# Fitting a helical minibinder to an EF-Tu-like domain

A tyrosine on one of the target's loops is the landmark of this binding site, with side chains from the binder's second helix gathered around it. The target is a bacterial protein annotated as a translation elongation factor EFTu/EF1A C-terminal domain-containing protein, and its partner is a 76-residue minibinder.

Target sequence: MIGTDENRAVLHVEVIFWGGKRKSPPSLVSGKYSPHFVVTGTTEYLGVCFLDGTERCAFDETALGNAQPLYPDTIDYAPLENNAEFLIYEGAKVVGKGRVLGRTVPYQVKQQRK

Starting binder: MKEKLENVLAEINEAKAEPQEGGLMGIGYAVTFLLYDIKKQGKPLSPEEEELLKQVFEASGEFYDLVAEAMEKAAQ

Modelled complex:
């Protein structure tokens, strides 16, 4: 899906950040938190940036987020399909997990599908 | 490949000197395209290259920690 509008789809996710992995939960609303997701059963290191979400995350509680693929012209985000489960990486550290609830493609233009 | 790994590691270590949340995207870019280049070359990393890759991942995680700490101090 590289270079398609589908590969740019905003990912609607539920996530849990684990206590003991970070000093405090990250902000999902700063527009700058940019971890990597790794889908269960894969090795692809998929960079995203959270656009918004639950304003005050708490450890070990489900939060909602909207994450944008950062490298859609080079990296294939197809593994992050609906119901895909993933781990949240900060470098070598796994700081939580999540699941894809849905995808919203910004535009439904003919170049995506024809 | 050794030189690319060393350059990314150096970039991360430089960023750790002044950690900012805005720097997460740049370091994520460097790591992502390093992994992409490793995949594209299509041959196994040497033991030295594997050790450097481990160091890149460890340094990246430390950078996230320093950013989180800096953000907490700035919020006071």
């Amino acid at each position: 899906m590289i270079g398609t509008d589908e590969n740019r789809a905003v990912l609607h996710v539920e996530v849990i950040f684990w206590g003991g992995k970070r000093k405090s939960p990250p902000s999902l609303v700063s527009g700058k938190y940019s971890p990597h997701f790794v889908v269960t059963g894969t090795t692809e290191y998929l960079g995203v940036c959270f656009l918004d979400g639950t304003e005050r995350c708490a450890f070990d509680e489900t939060a909602l987020g909207n994450a944008q693929p950062l490298y859609p012209d080079t990296i294939d985000y197809a593994p992050l399909e609906n119901n895909a489960e993933f781990l949240i990486y900060e470098g070598a550290k796994v700081v939580g997990k999540g699941r894809v609830l849905g995808r919203t493609v910004p535009y439904q233009v003919k170049q995506q599908r024809k | 490949m050794k030189e690319k790994l060393e350059n990314v590691l150096a970039e991360i270590n430089e960023a750790k000197a002044e950690p900012q949340e805005g720097g997460l995207m740049g370091i994520g870019y460097a790591v992502t395209f390093l992994l992409y280049d490793i995949k594209k070359q299509g041959k196994p990393l040497s033991p030295e290259e594997e050790e450097l890759l481990k160091q890149v991942f460890e340094a990246s995680g430390e950078f996230y920690d320093l950013v989180a700490e800096a953000m907490e101090k700035a919020a006071q």

Binder helix 2 lies across that tyrosine, Y71, and the target's H36, while helix 3 meets the target stretch from E90 to K93. Each step makes one edit to the template, meaning the best design so far. All structures and changes in binding here are computed, not measured.

## 1. Y64L

The Y64L variant is predicted to bind less tightly than the template. On helix 3, the binder's Y64 rests against target Y33 and E90 and hydrogen-bonds to the backbone of target S34. Leucine has neither the ring nor the hydroxyl, which may be why the variant cannot be placed reliably.

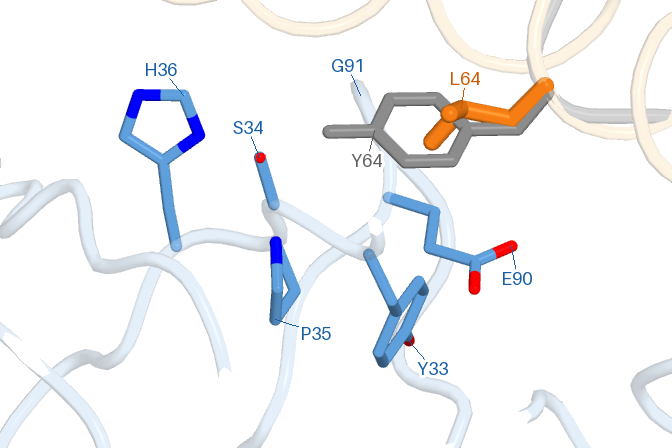
Y64L is overlaid on the template's pose near target Y33, S34 and E90, with the old side chain gray, the new one orange and target residues blue. Throughout, dashed lines are the polar contacts of just the one model drawn; the discussion ignores those that don't recur across predictions.

## 2. Y29P

Introducing Y29P impairs predicted binding. The binder's Y29 lies against target Y71 and hydrogen-bonds to it through its own backbone. With proline, the binding mode becomes uncertain. Proline lacks an amide hydrogen and probably distorts helix 2 where it meets the target.

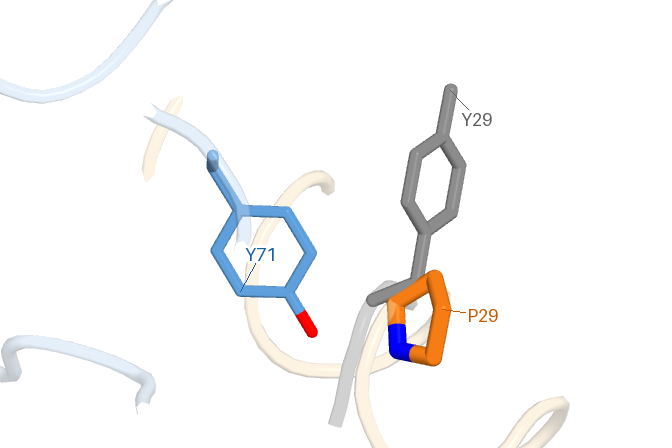
Y29P is shown beside target Y71.

## 3. D65L

D65L makes for a far worse binder in the predictions. The binder's D65, on helix 3, forms a salt bridge with target K93, though it also sits near the negative charge of target E90. Leucine leaves no dependable pose, suggesting that the salt bridge is worth more than the repulsion costs.

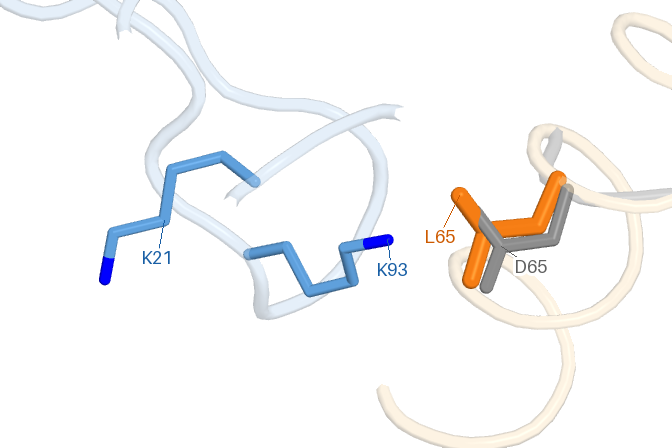
D65L is overlaid on the template's pose near target K21 and K93.

## 4. Y29R

The Y29R variant is predicted to bind far more tightly, and it becomes the template. Arginine keeps both the packing and the backbone hydrogen bond with target Y71, while the binder's E72 loses touch with target K23. These contacts do not explain the gain.

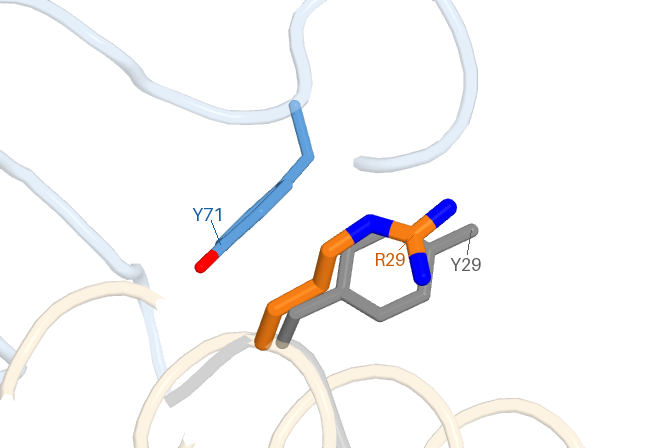
Y29R appears next to target Y71.

## 5. T32I

In the new template, T32I severely impairs modelled binding. The binder's T32, on helix 2, hydrogen-bonds to target H36 and nestles against target Y71 and I75. Isoleucine is similarly branched, but larger and without a hydroxyl. Either difference could account for the lack of a clear bound pose.

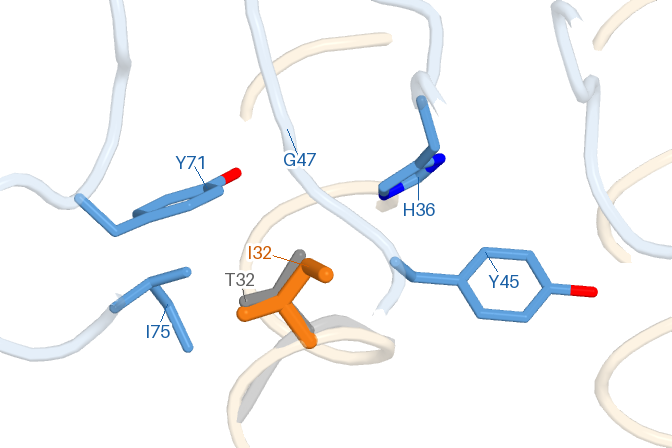
T32I is shown among target H36, Y71 and I75.

## 6. G61P

G61P is expected to make a much worse binder. The binder's G61 only grazes the target segment from E90 to K93, and the proline variant has no trustworthy placement. Proline may bend helix 3, crowd this close approach, or both.

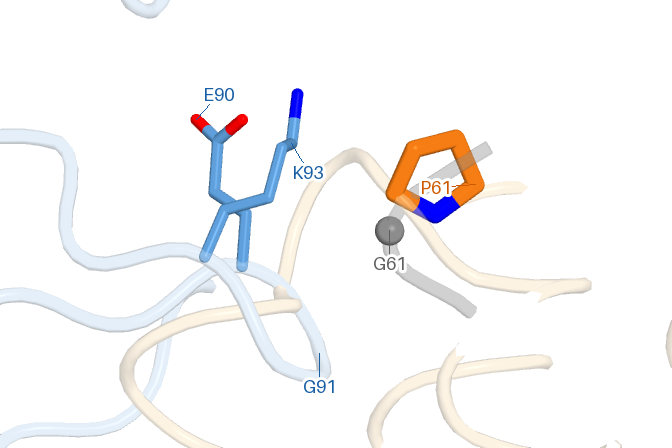
G61P is overlaid on the template's pose beside target E90, G91 and K93.

## 7. F33V

With F33V, computed binding is weaker than the template's. The binder's F33 reaches from helix 2 to target Y71 and T74, whereas valine makes no lasting contact, presumably because it is too short. Binder A68 and E72 pick up contacts with target R22 and K23, respectively, but these apparently do not compensate.

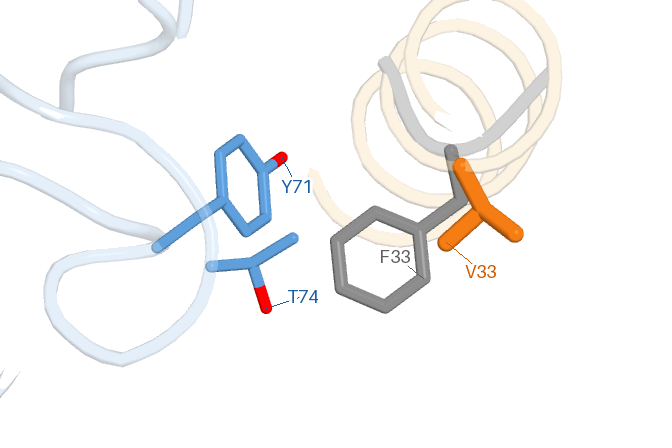
F33V is drawn with target Y71 and T74.

## 8. T32Y

Introducing T32Y sharply reduces predicted binding, and no convincing complex emerges. Tyrosine has a hydroxyl, but holds it much farther from the backbone than threonine does. It probably cannot reproduce the hydrogen bond to target H36 while fitting its ring beside target Y71 and I75.

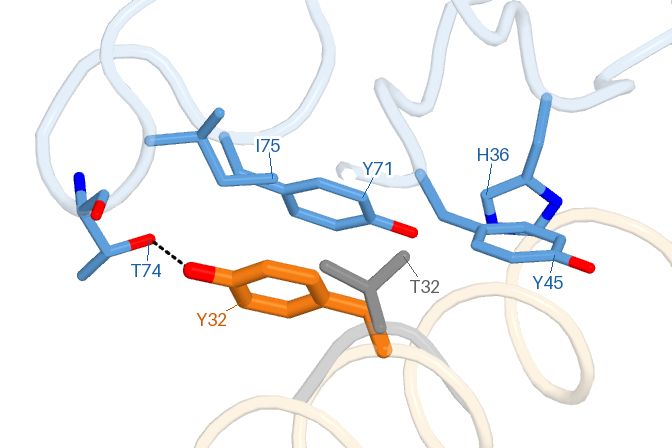
T32Y is shown with target H36, Y45, Y71 and I75.

## 9. T32W

T32W makes for a far poorer binder in the model. Threonine's compact fit against target H36, Y71 and I75 gives way to an unresolved pose. Isoleucine, tyrosine and tryptophan are all bigger than threonine, so this spot seems to need a small side chain with a well-placed hydroxyl.

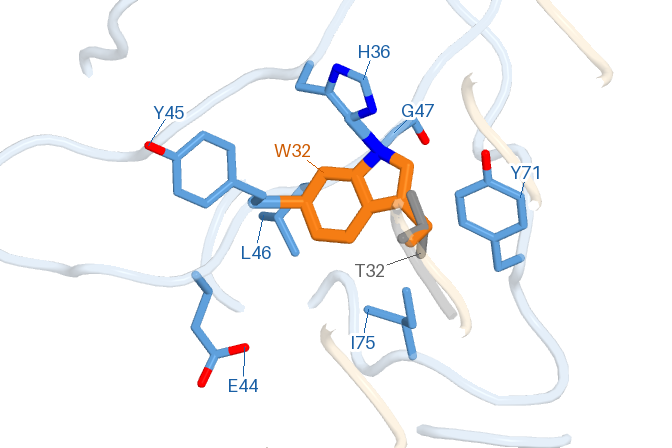
T32W appears among target H36, Y45, G47, Y71 and I75.

## 10. Y64F

The Y64F variant is predicted to bind far less tightly than the template. Phenylalanine preserves the ring's contacts with target Y33, S34, P35 and E90, but loses the hydrogen bond to the S34 backbone. New packing, of binder F57 against target G91 and binder E72 against target K23, does not rescue it. Since only the hydroxyl is removed, its hydrogen bond is the likely explanation.

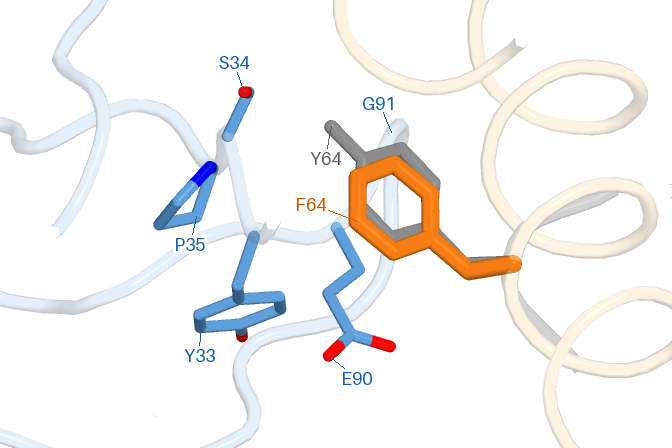
Y64F is shown against target Y33, S34, P35 and E90.

## 11. F57L

F57L greatly improves predicted binding and joins Y29R in the template. At this helix 3 position, leucine gives up phenylalanine's contact with target Y45 but keeps the packing and the backbone-to-backbone hydrogen bond with target A92. The binder's V31 also comes into contact with target H36. A less bulky side chain may let the helices settle more snugly.

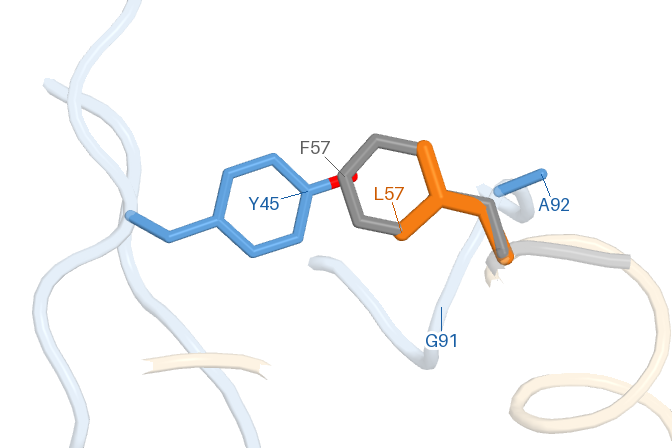
F57L is drawn beside target Y45, G91 and A92.

## 12. L57V

L57V yields a much worse predicted binder. Valine still touches target A92, but the backbone hydrogen bond disappears, as does the contact between binder V31 and target H36. Shrinking the side chain evidently helps only so far: valine is shorter and branches next to the backbone, which may shift how the helix sits.

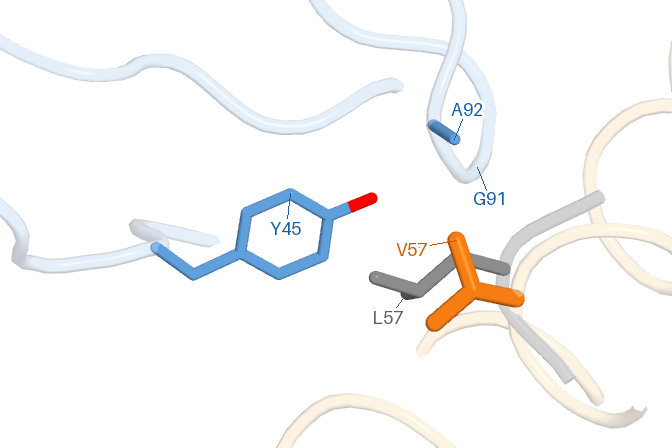
L57V is shown near target Y45, G91 and A92.

## 13. E21W

The E21W variant has far weaker computed binding than the template. The binder's E21, on helix 2, hydrogen-bonds to target S30 and leans on target K32. Tryptophan touches both but loses the hydrogen bond. Binder L24 and M25 also part from target Y33 and C49, respectively, although binder Y36 gains target I75. The lost bond and the added bulk may both contribute.

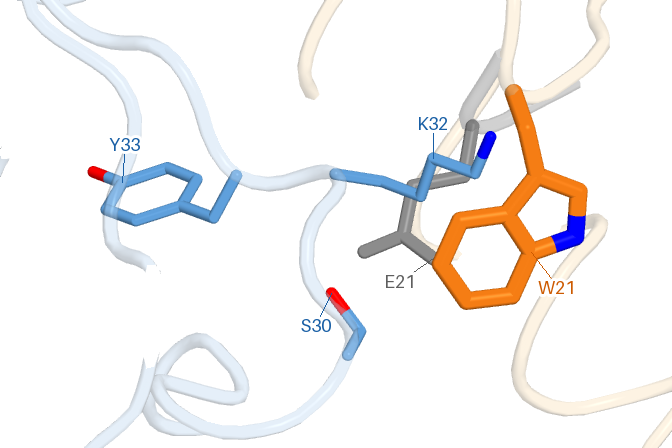
E21W appears with target S30, K32 and Y33.

## 14. M25F

When introduced into helix 2, M25F strongly impairs modelled binding. Like methionine, phenylalanine contacts target C49 and L70, and it adds a backbone hydrogen bond with target K32. Some packing is gained elsewhere, but binder R29 loses its hold on target Y71, and binder T32 separates from target I75. The rigid ring probably levers the helix out of position.

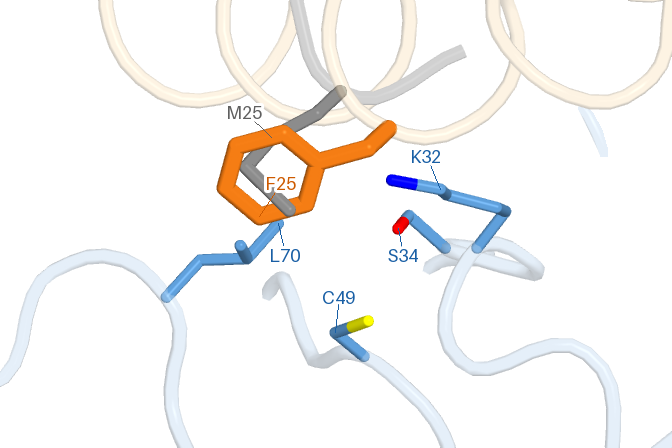
M25F is shown among target K32, C49 and L70.

## 15. G28H

G28H makes for an essentially unchanged binder in the predictions, so the template stays. The binder's G28, on helix 2, offers just a backbone hydrogen bond to target H36. Histidine packs into the site and hydrogen-bonds to target H36, Y71 and the backbone of S34 and P35. However, binder L24, V31 and T32 lose their packing against target Y33, H36 and I75, respectively. Gains and losses seem to cancel.

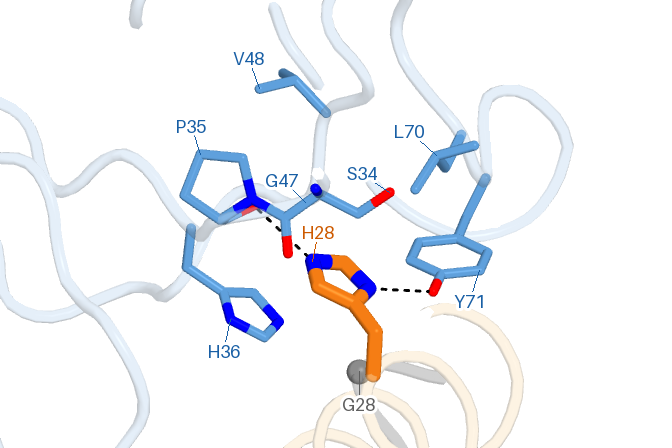
G28H is drawn with target S34, P35, H36 and Y71.

## 16. Y64Q

The Y64Q variant is expected to bind far less tightly than the template, and its position on the target is uncertain. Glutamine can form hydrogen bonds, but lacks tyrosine's reach and flat aromatic face. Together with Y64L and Y64F, this suggests that the site favors a ring that presents a hydroxyl to the backbone of target S34.

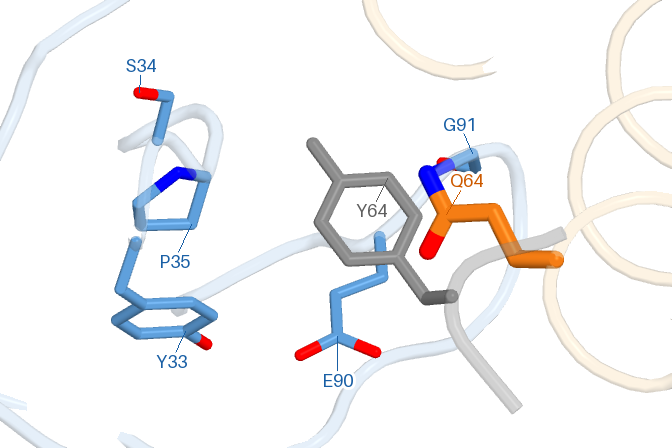
Y64Q is shown near target Y33, S34, P35 and E90.

## 17. E72R

E72R has little effect on predicted binding and is not kept. The binder's E72, on helix 3, merely brushes target S24, and arginine finds no consistent partner. Tolerating a charge reversal suggests that this edge position contributes little.

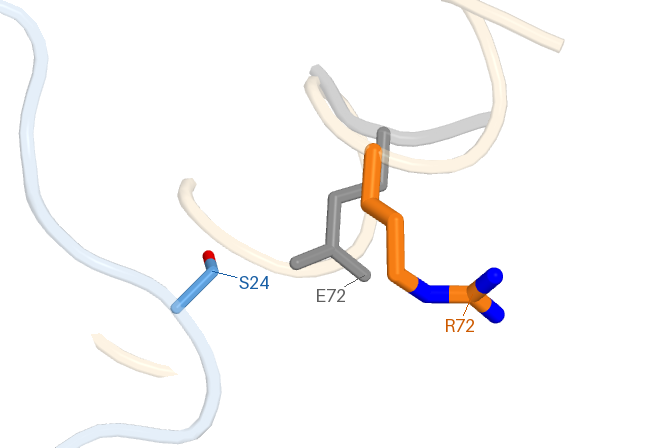
E72R appears beside target S24.

## 18. E72D

E72D gives a binder predicted to be about as good as the template, and it is not carried forward either. The shorter aspartate rests against target K23, where glutamate only skims target S24. That contact appears to add little.

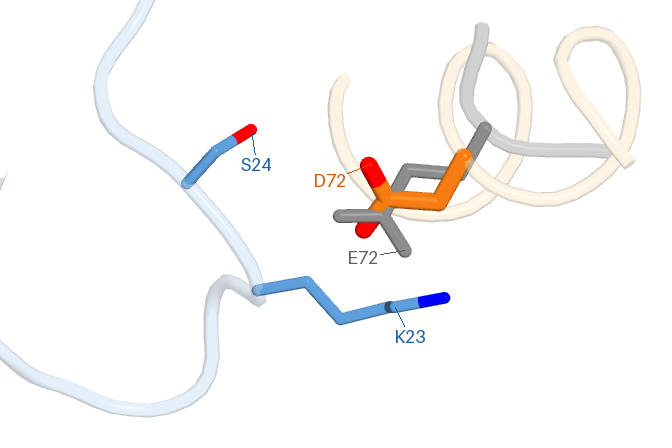
E72D is shown with target K23 and S24.

## 19. G28N

The G28N variant is predicted to bind more tightly than the template and replaces it. In place of glycine's backbone bond to target H36, asparagine hydrogen-bonds to target H36, Y71 and the backbone of S34 and P35, and packs against S34 and H36. Histidine reaches the same polar partners, but asparagine does so without costing contacts elsewhere, probably because it is smaller.

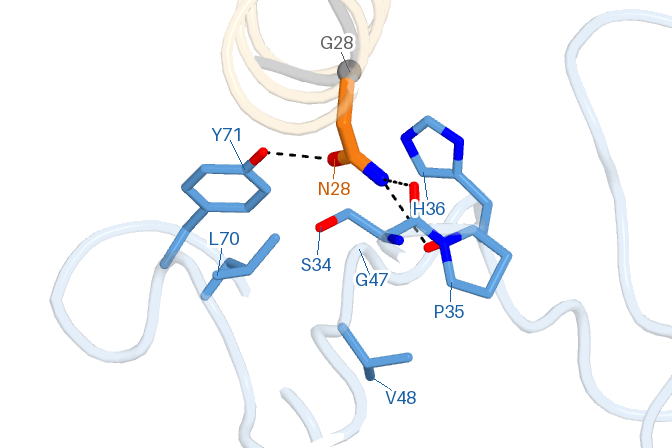
G28N is drawn among target S34, P35, H36 and Y71.

## What this target wants

The best design overall carries G28N, Y29R and F57L. It is predicted to bind far better than the starting binder, with a confidently modelled interface.

Final binder: MKEKLENVLAEINEAKAEPQEGGLMGINRAVTFLLYDIKKQGKPLSPEEEELLKQVLEASGEFYDLVAEAMEKAAQ

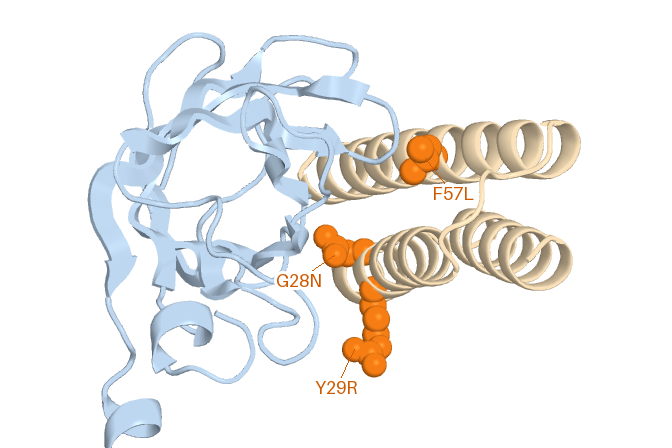
The whole final complex shows the target in pale blue and the binder in pale orange, with the G28N, Y29R and F57L side chains as orange spheres.

On binder helix 2, the predictions favor compact polar side chains facing target H36 and Y71: asparagine at 28 and threonine at 32. Around them, they favor glutamate at 21 for its hydrogen bond, flexible methionine at 25 and an aromatic ring at 33. Arginine is preferred at 29, for reasons the contacts do not reveal.

On binder helix 3, they favor a medium-sized leucine at 57 against target A92, glycine over proline at 61, tyrosine at 64 with its hydroxyl on the backbone of target S34, and aspartate at 65 paired with target K93. Position 72 accepts either charge.

The predictions argue against proline in either helix, extra bulk at binder positions 21, 25 and 32, trimming 33 or 57 to valine, and removing the polar groups at 64 and 65. A new contact seems to pay off mainly when the rest of the interface stays seated.